# Side-chain swaps in a minibinder against a PemK/MazF family toxin

The starting design is an 87-residue helical minibinder. Its target is a PemK/MazF family toxin of a type II toxin-antitoxin system from the Bacteroidota/Chlorobiota group. All structures and effects on binding come from prediction, not measurement.

Target sequence: MRIGEIILIPFPFSELNKTKVRPAVVITETKDKYKDLVVSAISSVVPKNLSEREFVIESGNMNNLRVNSIVKTDRIVTVKRNEMIAELGKLTGKELQTFKSILTEMIR

Starting binder: DEMIEEIERILNILAKKNSKDLQKSVKELKKAFERAKKKGGKEMLKELIPVLEKLIKTNPSEEAVKELKRLLRLFRIYLEEEEEEEQ

Folding the sequences together gives this model.
């Protein structure tokens, strides 16, 4: 998996004791034998005011999202590789540049 | 229906993959999906899961089995959600 790929995963960030299937953006893989997926959450709820660590992605053929969504770049989880449900697509070039920029600024 | 739309999108993605064995399996599954989606909800899923399990057992290729197992996981998650909503 490469940075900017969009996948469907069982994501545990819902309210207590429930796992729901959600899209996410791949950041990287773990460097161990498991090669688990480090991802940022995608939300279909687009707030009026985005944080500096959020950006909009437009639904379309490149990502197969149902609706325009936001990447919550700092909502990071590691998920087991064998729990990935589907590969939906990828960020556009401009979206990927934005994603990388936000990731870089977060760790400064 | 969000679930039906999501399944349809994923089947379309899989149908475009460069794997003859996966494309054949997805074609069979799409036929079952078109029949089953009229039932909706958990009844659709209960019809699709056995079809998908049968396709996996034919072992069409390592690549195809991998993708079909991912899809089976999705159907089982959705079935759990539908059964919870009935309570």
């Amino acid at each position: 998996m490469r940075i900017g790929e969009i996948i469907l995963i069982p994501f545990p960030f819902s309210e207590l004791n429930k796992t729901k299937v959600r899209p996410a953006v791949v950041i990287t893989e773990t460097k161990d034998k498991y090669k688990d997926l480090v991802v940022s959450a995608i939300s279909s709820v687009v707030p009026k005011n985005l944080s500096e660590r959020e950006f909009v992605i437009e639904s379309g053929n490149m990502n197969n999202l149902r609706v325009n969504s936001i990447v919550k770049t700092d909502r990071i989880v590691t998920v087991k590789r064998n729990e990935m449900i589907a590969e939906l697509g990828k960020l556009t070039g401009k979206e990927l540049q934005t994603f990388k920029s936000i990731l870089t600024e977060m760790i400064r | 229906d969000e679930m039906i739309e999501e399944i349809e999108r994923i089947l379309n993605i899989l149908a475009k993959k460069n794997s003859k064995d996966l494309q054949k399996s997805v074609k069979e599954l799409k036929k079952a999906f078109e029949r089953a989606k009229k039932k909706g909800g958990k009844e659709m899923l209960k019809e699709l899961i056995p079809v998908l399990e049968k396709l996996i057992k034919t072992n069409p290729s390592e690549e195809a089995v991998k993708e079909l197992k991912r899809l089976l996981r999705l159907f089982r998650i959705y079935l759990e959600e539908e059964e919870e909503e009935e309570q």

The binder rests on the toxin through two helices. On helix 1, Glu6 lies against target Leu8, Arg9 against target Arg66, and Ile13 against target Asn64 and Leu88. On helix 4, Leu74 covers the target's strand residues Val21 and Ile85, with Ile77 also on Val21 and Arg70 on Ile85. Binder Arg70, Arg73 and Glu84 form salt bridges with target Glu87, Glu83 and Lys18, respectively.

Each round alters the incumbent, the best design so far, and is compared with it. Swaps are always in the binder.

## Round 1: Glu2 to His, Lys17 to Phe

Predicted affinity with this pair is badly compromised. Glu2 on helix 1 grazes target Arg66, and loop residue Lys17 grazes target Glu87, each near an opposite charge. With rings in their place, the binder cannot be placed reliably. Neither swap can be blamed alone, and both are dropped.

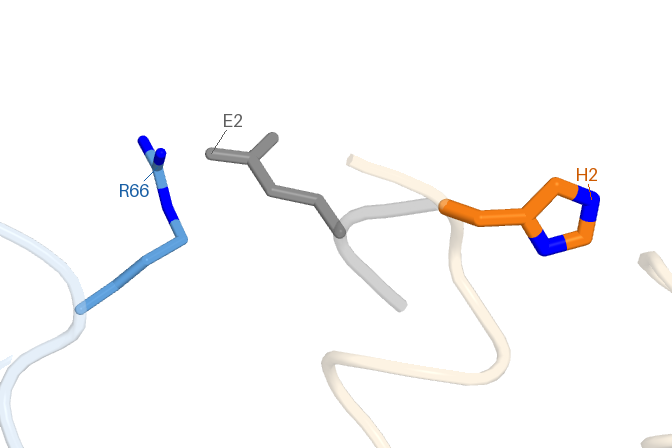
Glu2 to His near target Arg66, overlaid on the earlier pose, with the old side chain gray, the new one orange and target residues blue. In every panel, a dashed line is a polar contact in that particular model; the text follows the consensus of the predictions, so the two can differ.

## Round 2: Glu5 to Asp

Modelled binding is essentially unchanged. The shorter acid gives up a faint helix 1 contact with target Arg66, while binder Arg70 gains packing and a backbone hydrogen bond at target Met84. Glu5 stays.

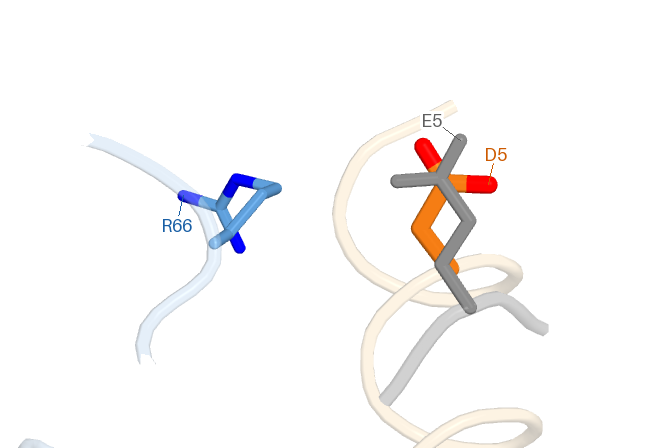
Glu5 to Asp beside target Arg66.

## Round 3: Glu6 to Gln

The prediction suggests better binding. Glu6 packs against target Leu8, whereas Gln6 only brushes Leu8 and Leu88. A neutral amide is probably easier than a charge to hold near these leucines. Elsewhere, binder Arg70 settles against target Met84 and binder Arg73 hydrogen-bonds to the backbone of target Glu83, though the salt bridge to target Lys18 is lost. Gln6 joins the incumbent.

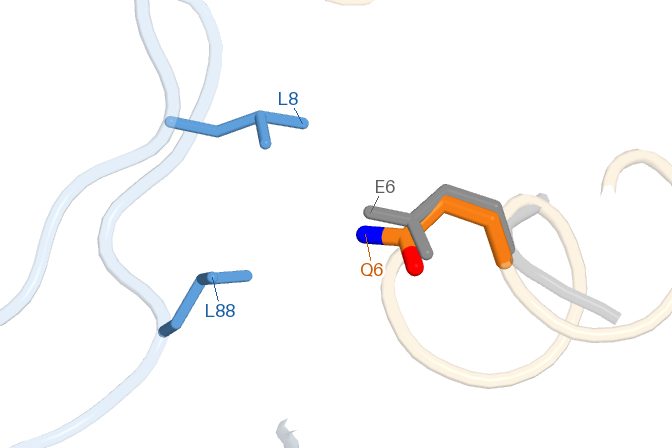
Glu6 to Gln with target Leu8 and Leu88.

## Round 4: Arg70 to Gln

This swap is a predicted loss for binding. Arg70 lies along target Met84 and Ile85, and the shorter, uncharged glutamine leaves the binder's placement uncertain. Arg70 is retained.

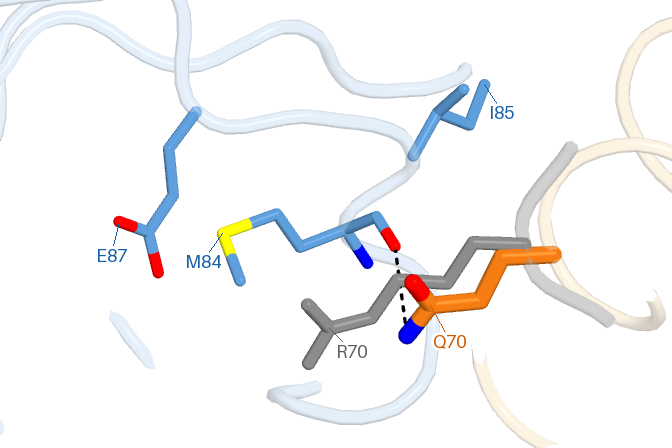
Arg70 to Gln with target Met84, Ile85 and Glu87.

## Round 5: Glu2 to Phe

Taken on its own, this swap is expected to disfavor binding strongly. In the incumbent, Glu2 packs against target Arg66 and forms a salt bridge with it. Phenylalanine cannot supply that charge, and no dependable pose emerges. The swap is discarded.

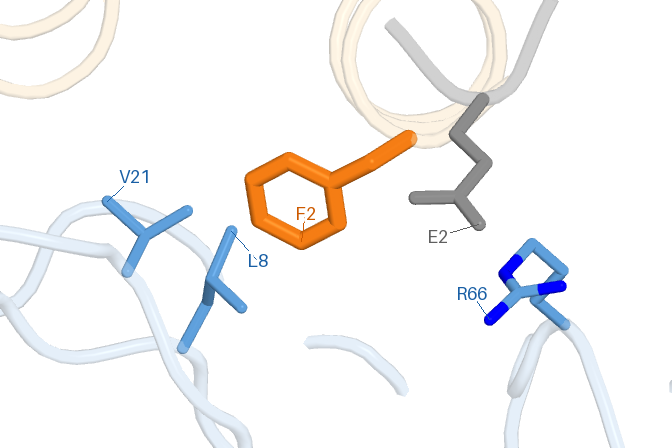
Phe2 in place of Glu2, overlaid on the earlier pose near target Leu8, Val21 and Arg66.

## Round 6: Ser19 to Asp

The binder with Asp19 is predicted to outbind the incumbent. Neither residue keeps a contact with the target from this loop, so contacts do not explain the gain. Asp19 is carried forward.

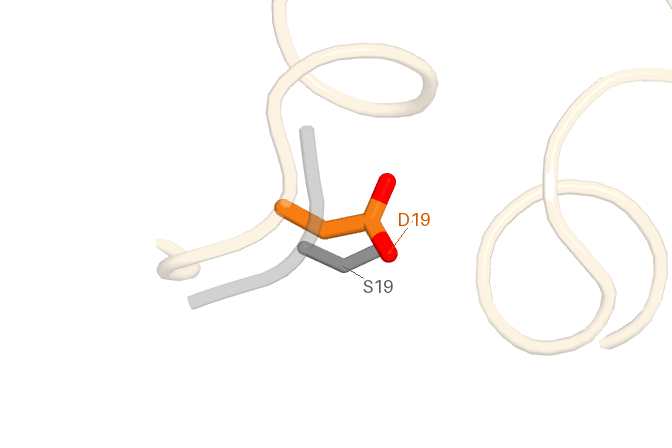
Ser19 to Asp, with no target residue close enough to draw.

## Round 7: Arg70 to Tyr

Computed affinity falls sharply. Here Arg70 both packs on target Met84 and Ile85 and pairs with target Glu87. Tyrosine removes the charge and adds a rigid ring that may not fit, and the model finds no convincing placement. Arg70 remains.

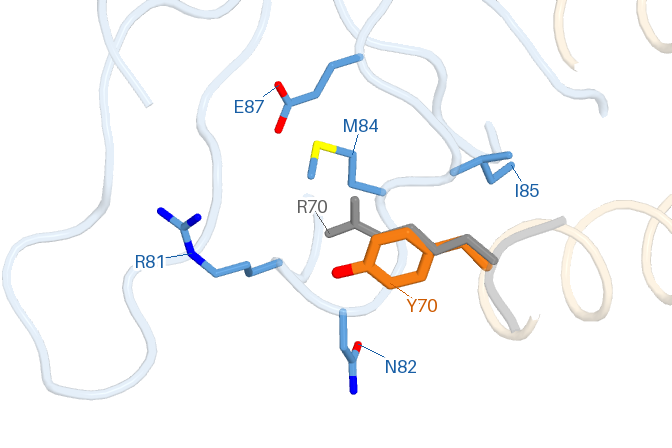
Arg70 to Tyr near target Asn82, Met84, Ile85 and Glu87.

## Round 8: Glu2 to Leu

Modelled binding is greatly reduced. Leucine still packs against target Arg66 but cannot form the salt bridge, which suggests that the charge matters more than the packing. Glu2 is kept.

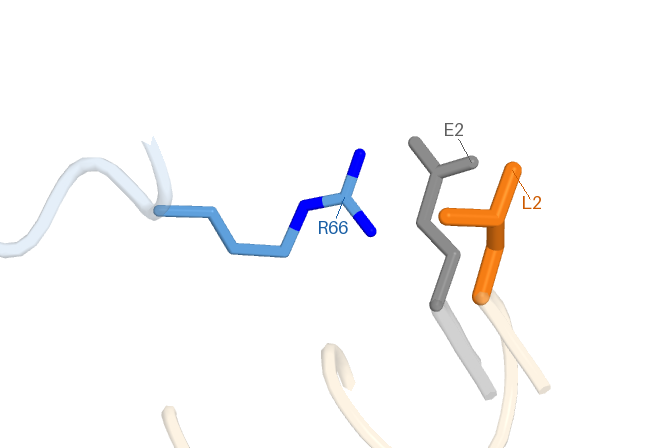
Glu2 to Leu against target Arg66.

## Round 9: Arg9 to Thr

The calculation points to stronger binding. Arg9 on helix 1 lies against target Arg66, while the smaller threonine meets Asn64 in the same target loop. Removing a positive charge from beside an arginine plausibly helps, although binder Ile77 slips off target Thr19. Thr9 enters the incumbent.

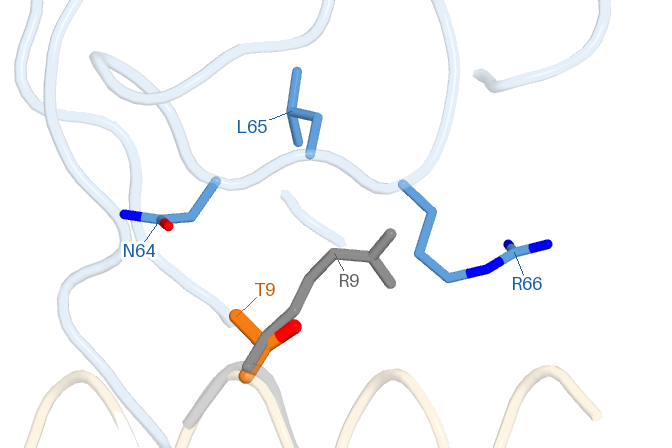
Arg9 to Thr beside target Asn64, Leu65 and Arg66.

## Round 10: Glu81 to Asn

In the prediction, this swap is a non-event for binding. Glu81 on helix 4 skims target Thr19, Lys20 and Val21. Asn81 packs on target Lys18 and hydrogen-bonds to the backbone of target Thr19. Binder Ile77 returns to Thr19 and binder Glu85 pairs with Lys18, but binder Arg70 loses its hydrogen bond to the target Met84 backbone. The incumbent stands.

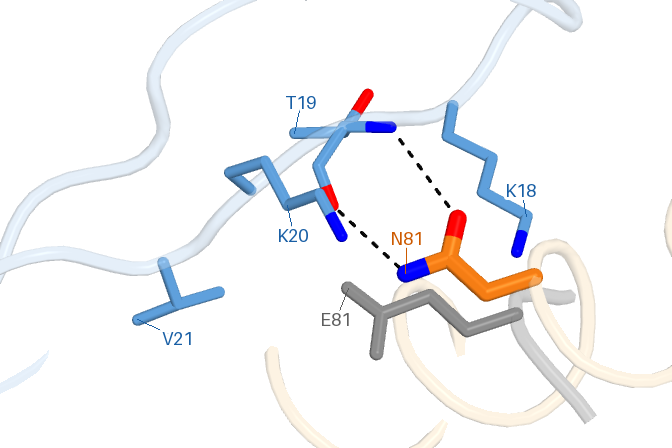
Glu81 to Asn along target Lys18, Thr19, Lys20 and Val21.

## Round 11: Arg70 to Gly, Glu81 to Asn

Together, these swaps are predicted to favor binding. Glycine surrenders the arginine's packing and backbone hydrogen bond, only grazing target Met84 and Ile85. Asn81 and its neighbors repeat their round 10 gains at target Lys18 and Thr19. Binder Arg73 leaves target Ile85, and binder Glu84 leaves Lys18.

Since Asn81 alone is neutral, the gain presumably needs Gly70, by itself or in combination. Unlike glutamine or tyrosine, glycine leaves no side chain to accommodate, which may let helix 4 seat more comfortably. Both swaps are adopted.

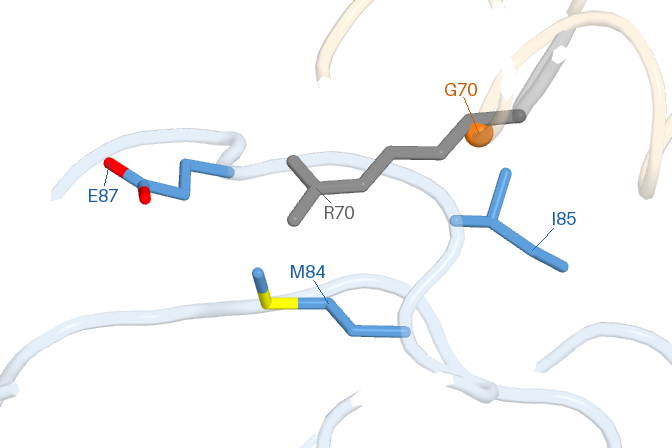
Arg70 to Gly with target Met84, Ile85 and Glu87.

## Round 12: Val26 to Ala, Glu43 to Ala

This binder is expected to outperform the incumbent. The positions lie on helices 2 and 3, without lasting target contact before or after. Helix 1 nevertheless changes partners: Glu2 stops packing on target Arg66 and pairs with target Arg22, while Gln6 packs on target Val21 and hydrogen-bonds to its backbone. Alanine favors helices, so an indirect effect through the fold is possible, but neither swap is isolated. Both are kept.

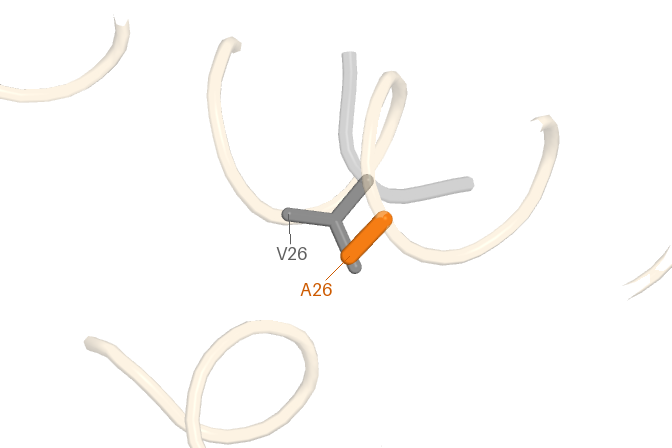
Val26 to Ala, with no target residue within drawing range.

## Round 13: Gly70 to Leu, Glu85 to Lys

Predicted affinity drops steeply. Leu70 packs on target Ile85, but binder Lys85 hardly reaches target Lys18, with which the glutamate formed a salt bridge. Binder Gln6, Arg73 and Asn81 also lose contacts. Added bulk, reversed charge or both could be responsible, and the pair is rejected.

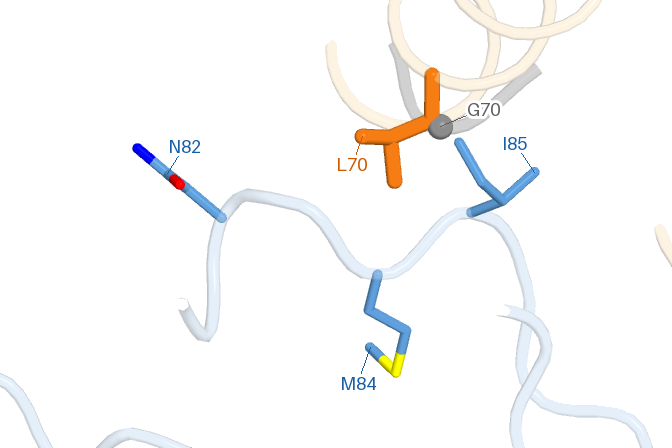
Gly70 to Leu near target Asn82, Met84 and Ile85.

## Round 14: Gln6 to Phe, Gly70 to Lys

Binding is reduced in the model. Phe6 rests on target Leu8, giving up the glutamine's packing and backbone hydrogen bond at target Val21. Lys70 packs on target Ile85, which glycine only grazes. The lost hydrogen bond and the refilled space are both plausible costs. Neither swap is kept.

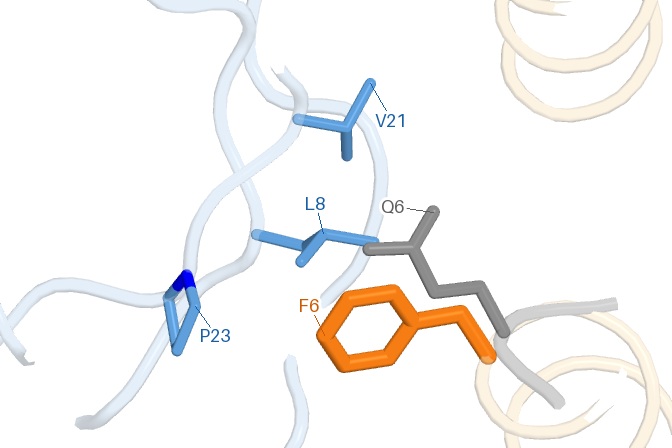
Gln6 to Phe among target Leu8, Val21 and Pro23.

## Round 15: Glu5 to Arg

The prediction suggests little change in binding. Glu5 now packs on target Arg66 and forms a salt bridge with it. Arginine keeps the packing but brings like charges together, so this bridge seems dispensable. The incumbent keeps Glu5.

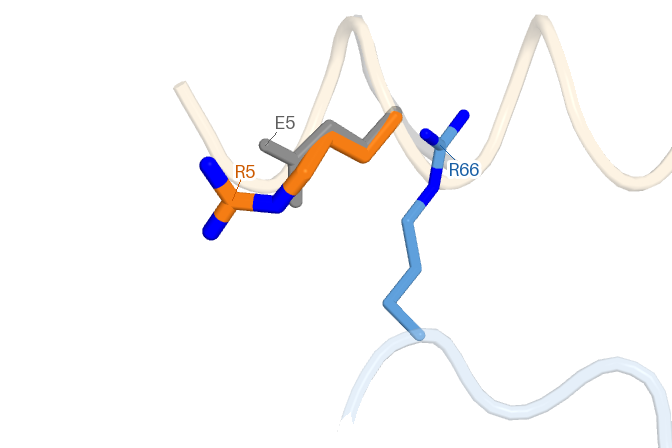
Glu5 to Arg next to target Arg66.

## Round 16: Glu5 to Gln, Glu85 to Asp

This pair amounts to no predicted gain or loss. Gln5 still packs on target Arg66, with a hydrogen bond replacing the salt bridge. Asp85 preserves the salt bridge to target Lys18, though not the packing. Neither is adopted.

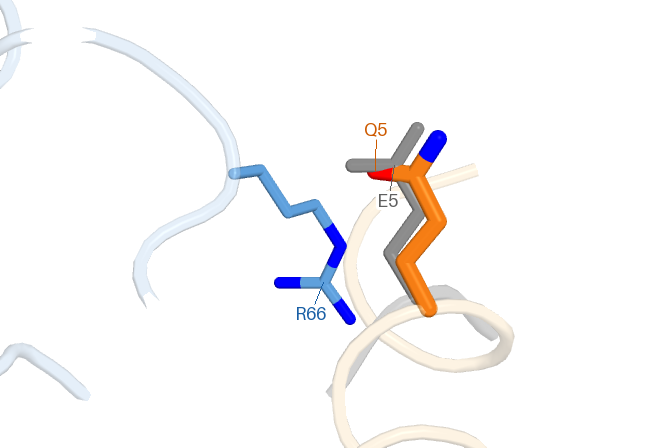
Glu5 to Gln at target Arg66.

## Round 17: Arg73 to Phe, Ile77 to Tyr

Taken together, these swaps weaken computed binding severely. Phe73 packs on target Pro10, Glu83 and Ile85 but cannot make the arginine's hydrogen bonds to the backbone of target Asn82 and Met84. Tyr77 keeps the isoleucine's packing on target Thr19 and Val21, adding Lys20 and a hydrogen bond to the Thr19 backbone. Meanwhile, binder Asn81 loses its hold on that loop, and binder Glu85 stops packing on target Lys18. The rings may displace the end of helix 4, and both are dropped.

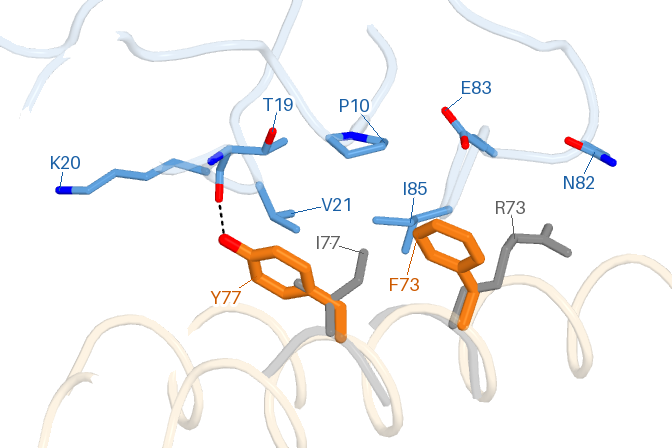
Arg73 to Phe and Ile77 to Tyr, with target Pro10, Thr19, Val21, Glu83 and Ile85 among the residues drawn.

## Round 18: Glu2 to Ile

The binder with Ile2 is predicted to underperform the incumbent. The salt bridge to target Arg22 gives way to packing on target Arg66, and binder Gln6 loses its grip on target Val21. The acid may help position the start of helix 1, and it stays.

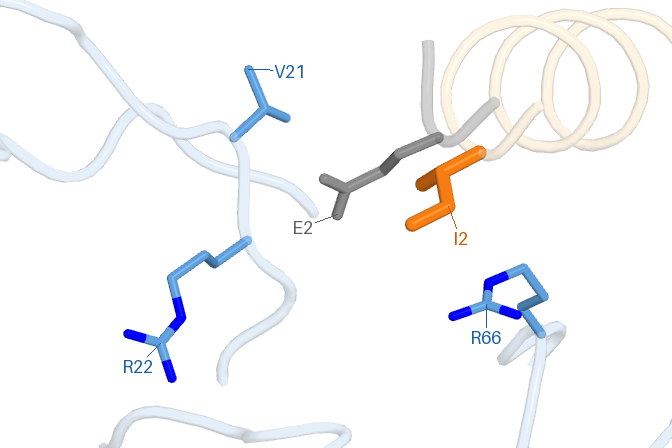
Glu2 to Ile near target Val21, Arg22 and Arg66.

## Round 19: Glu84 to Lys

Expected affinity is about the same. Near the end of helix 4, Glu84 just brushes target Asn17, while lysine packs on it and hydrogen-bonds to its backbone. This peripheral contact apparently adds little, and the swap is not kept.

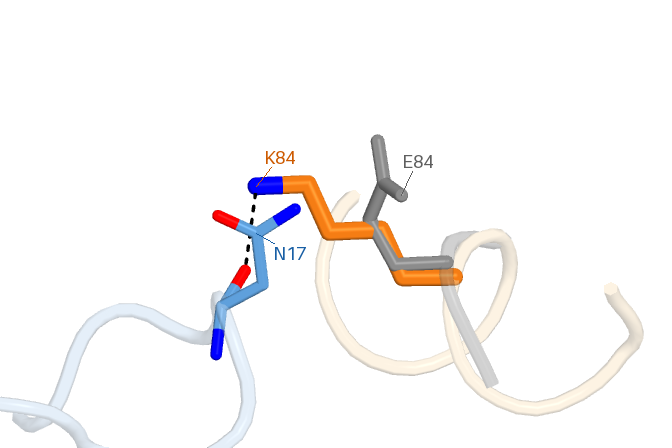
Glu84 to Lys beside target Asn17.

## The final design

The best design is that of round 12, carrying Gln6, Thr9, Asp19, Ala26, Ala43, Gly70 and Asn81. It is predicted to bind far better than the start, with a confidently modelled interface.

Final binder: DEMIEQIETILNILAKKNDKDLQKSAKELKKAFERAKKKGGKAMLKELIPVLEKLIKTNPSEEAVKELKGLLRLFRIYLENEEEEEQ

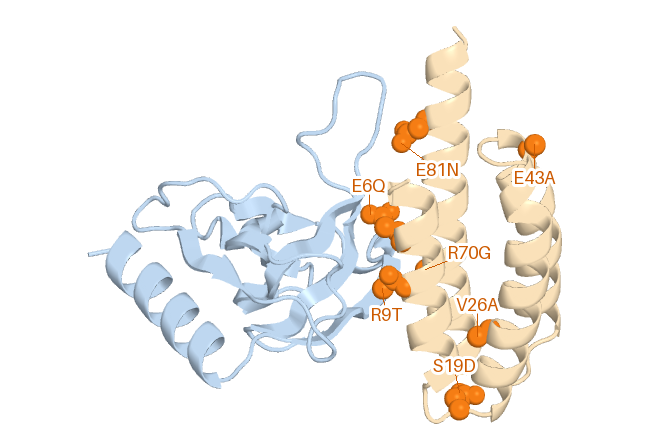
The final complex, with the target pale blue, the binder pale orange and side chains that differ from the start as orange spheres.

## What this target wants from a binder

The predictions favor an aliphatic center on the target's strands and adjoining loops: binder Ile10 on target Ala86, Ile13 on Asn64 and Leu88, Leu74 on Val21 and Ile85, and Ile77 on Thr19 and Val21. Of these binder positions, only 77 is varied, and never alone.

Around that center, they favor polar side chains that reach the target's backbone: binder Gln6 to Val21, Arg73 to Asn82 and Met84, and Asn81 to Thr19, although the last gives no gain by itself. They also favor glutamate at binder position 2, within reach of target Arg22 or Arg66, and probably an acid at binder position 85, facing target Lys18. Binder position 9 does better with threonine than arginine, and position 70 does best as glycine, tested alongside Asn81. Positions 5 and 84 tolerate even charge reversal.

The predictions argue against hydrophobic side chains at binder position 2 and against glutamine or tyrosine at 70. With less certainty, because the swaps come in pairs, they also disfavor leucine or lysine at 70, lysine at 85, and aromatic rings at 6, 73 and 77.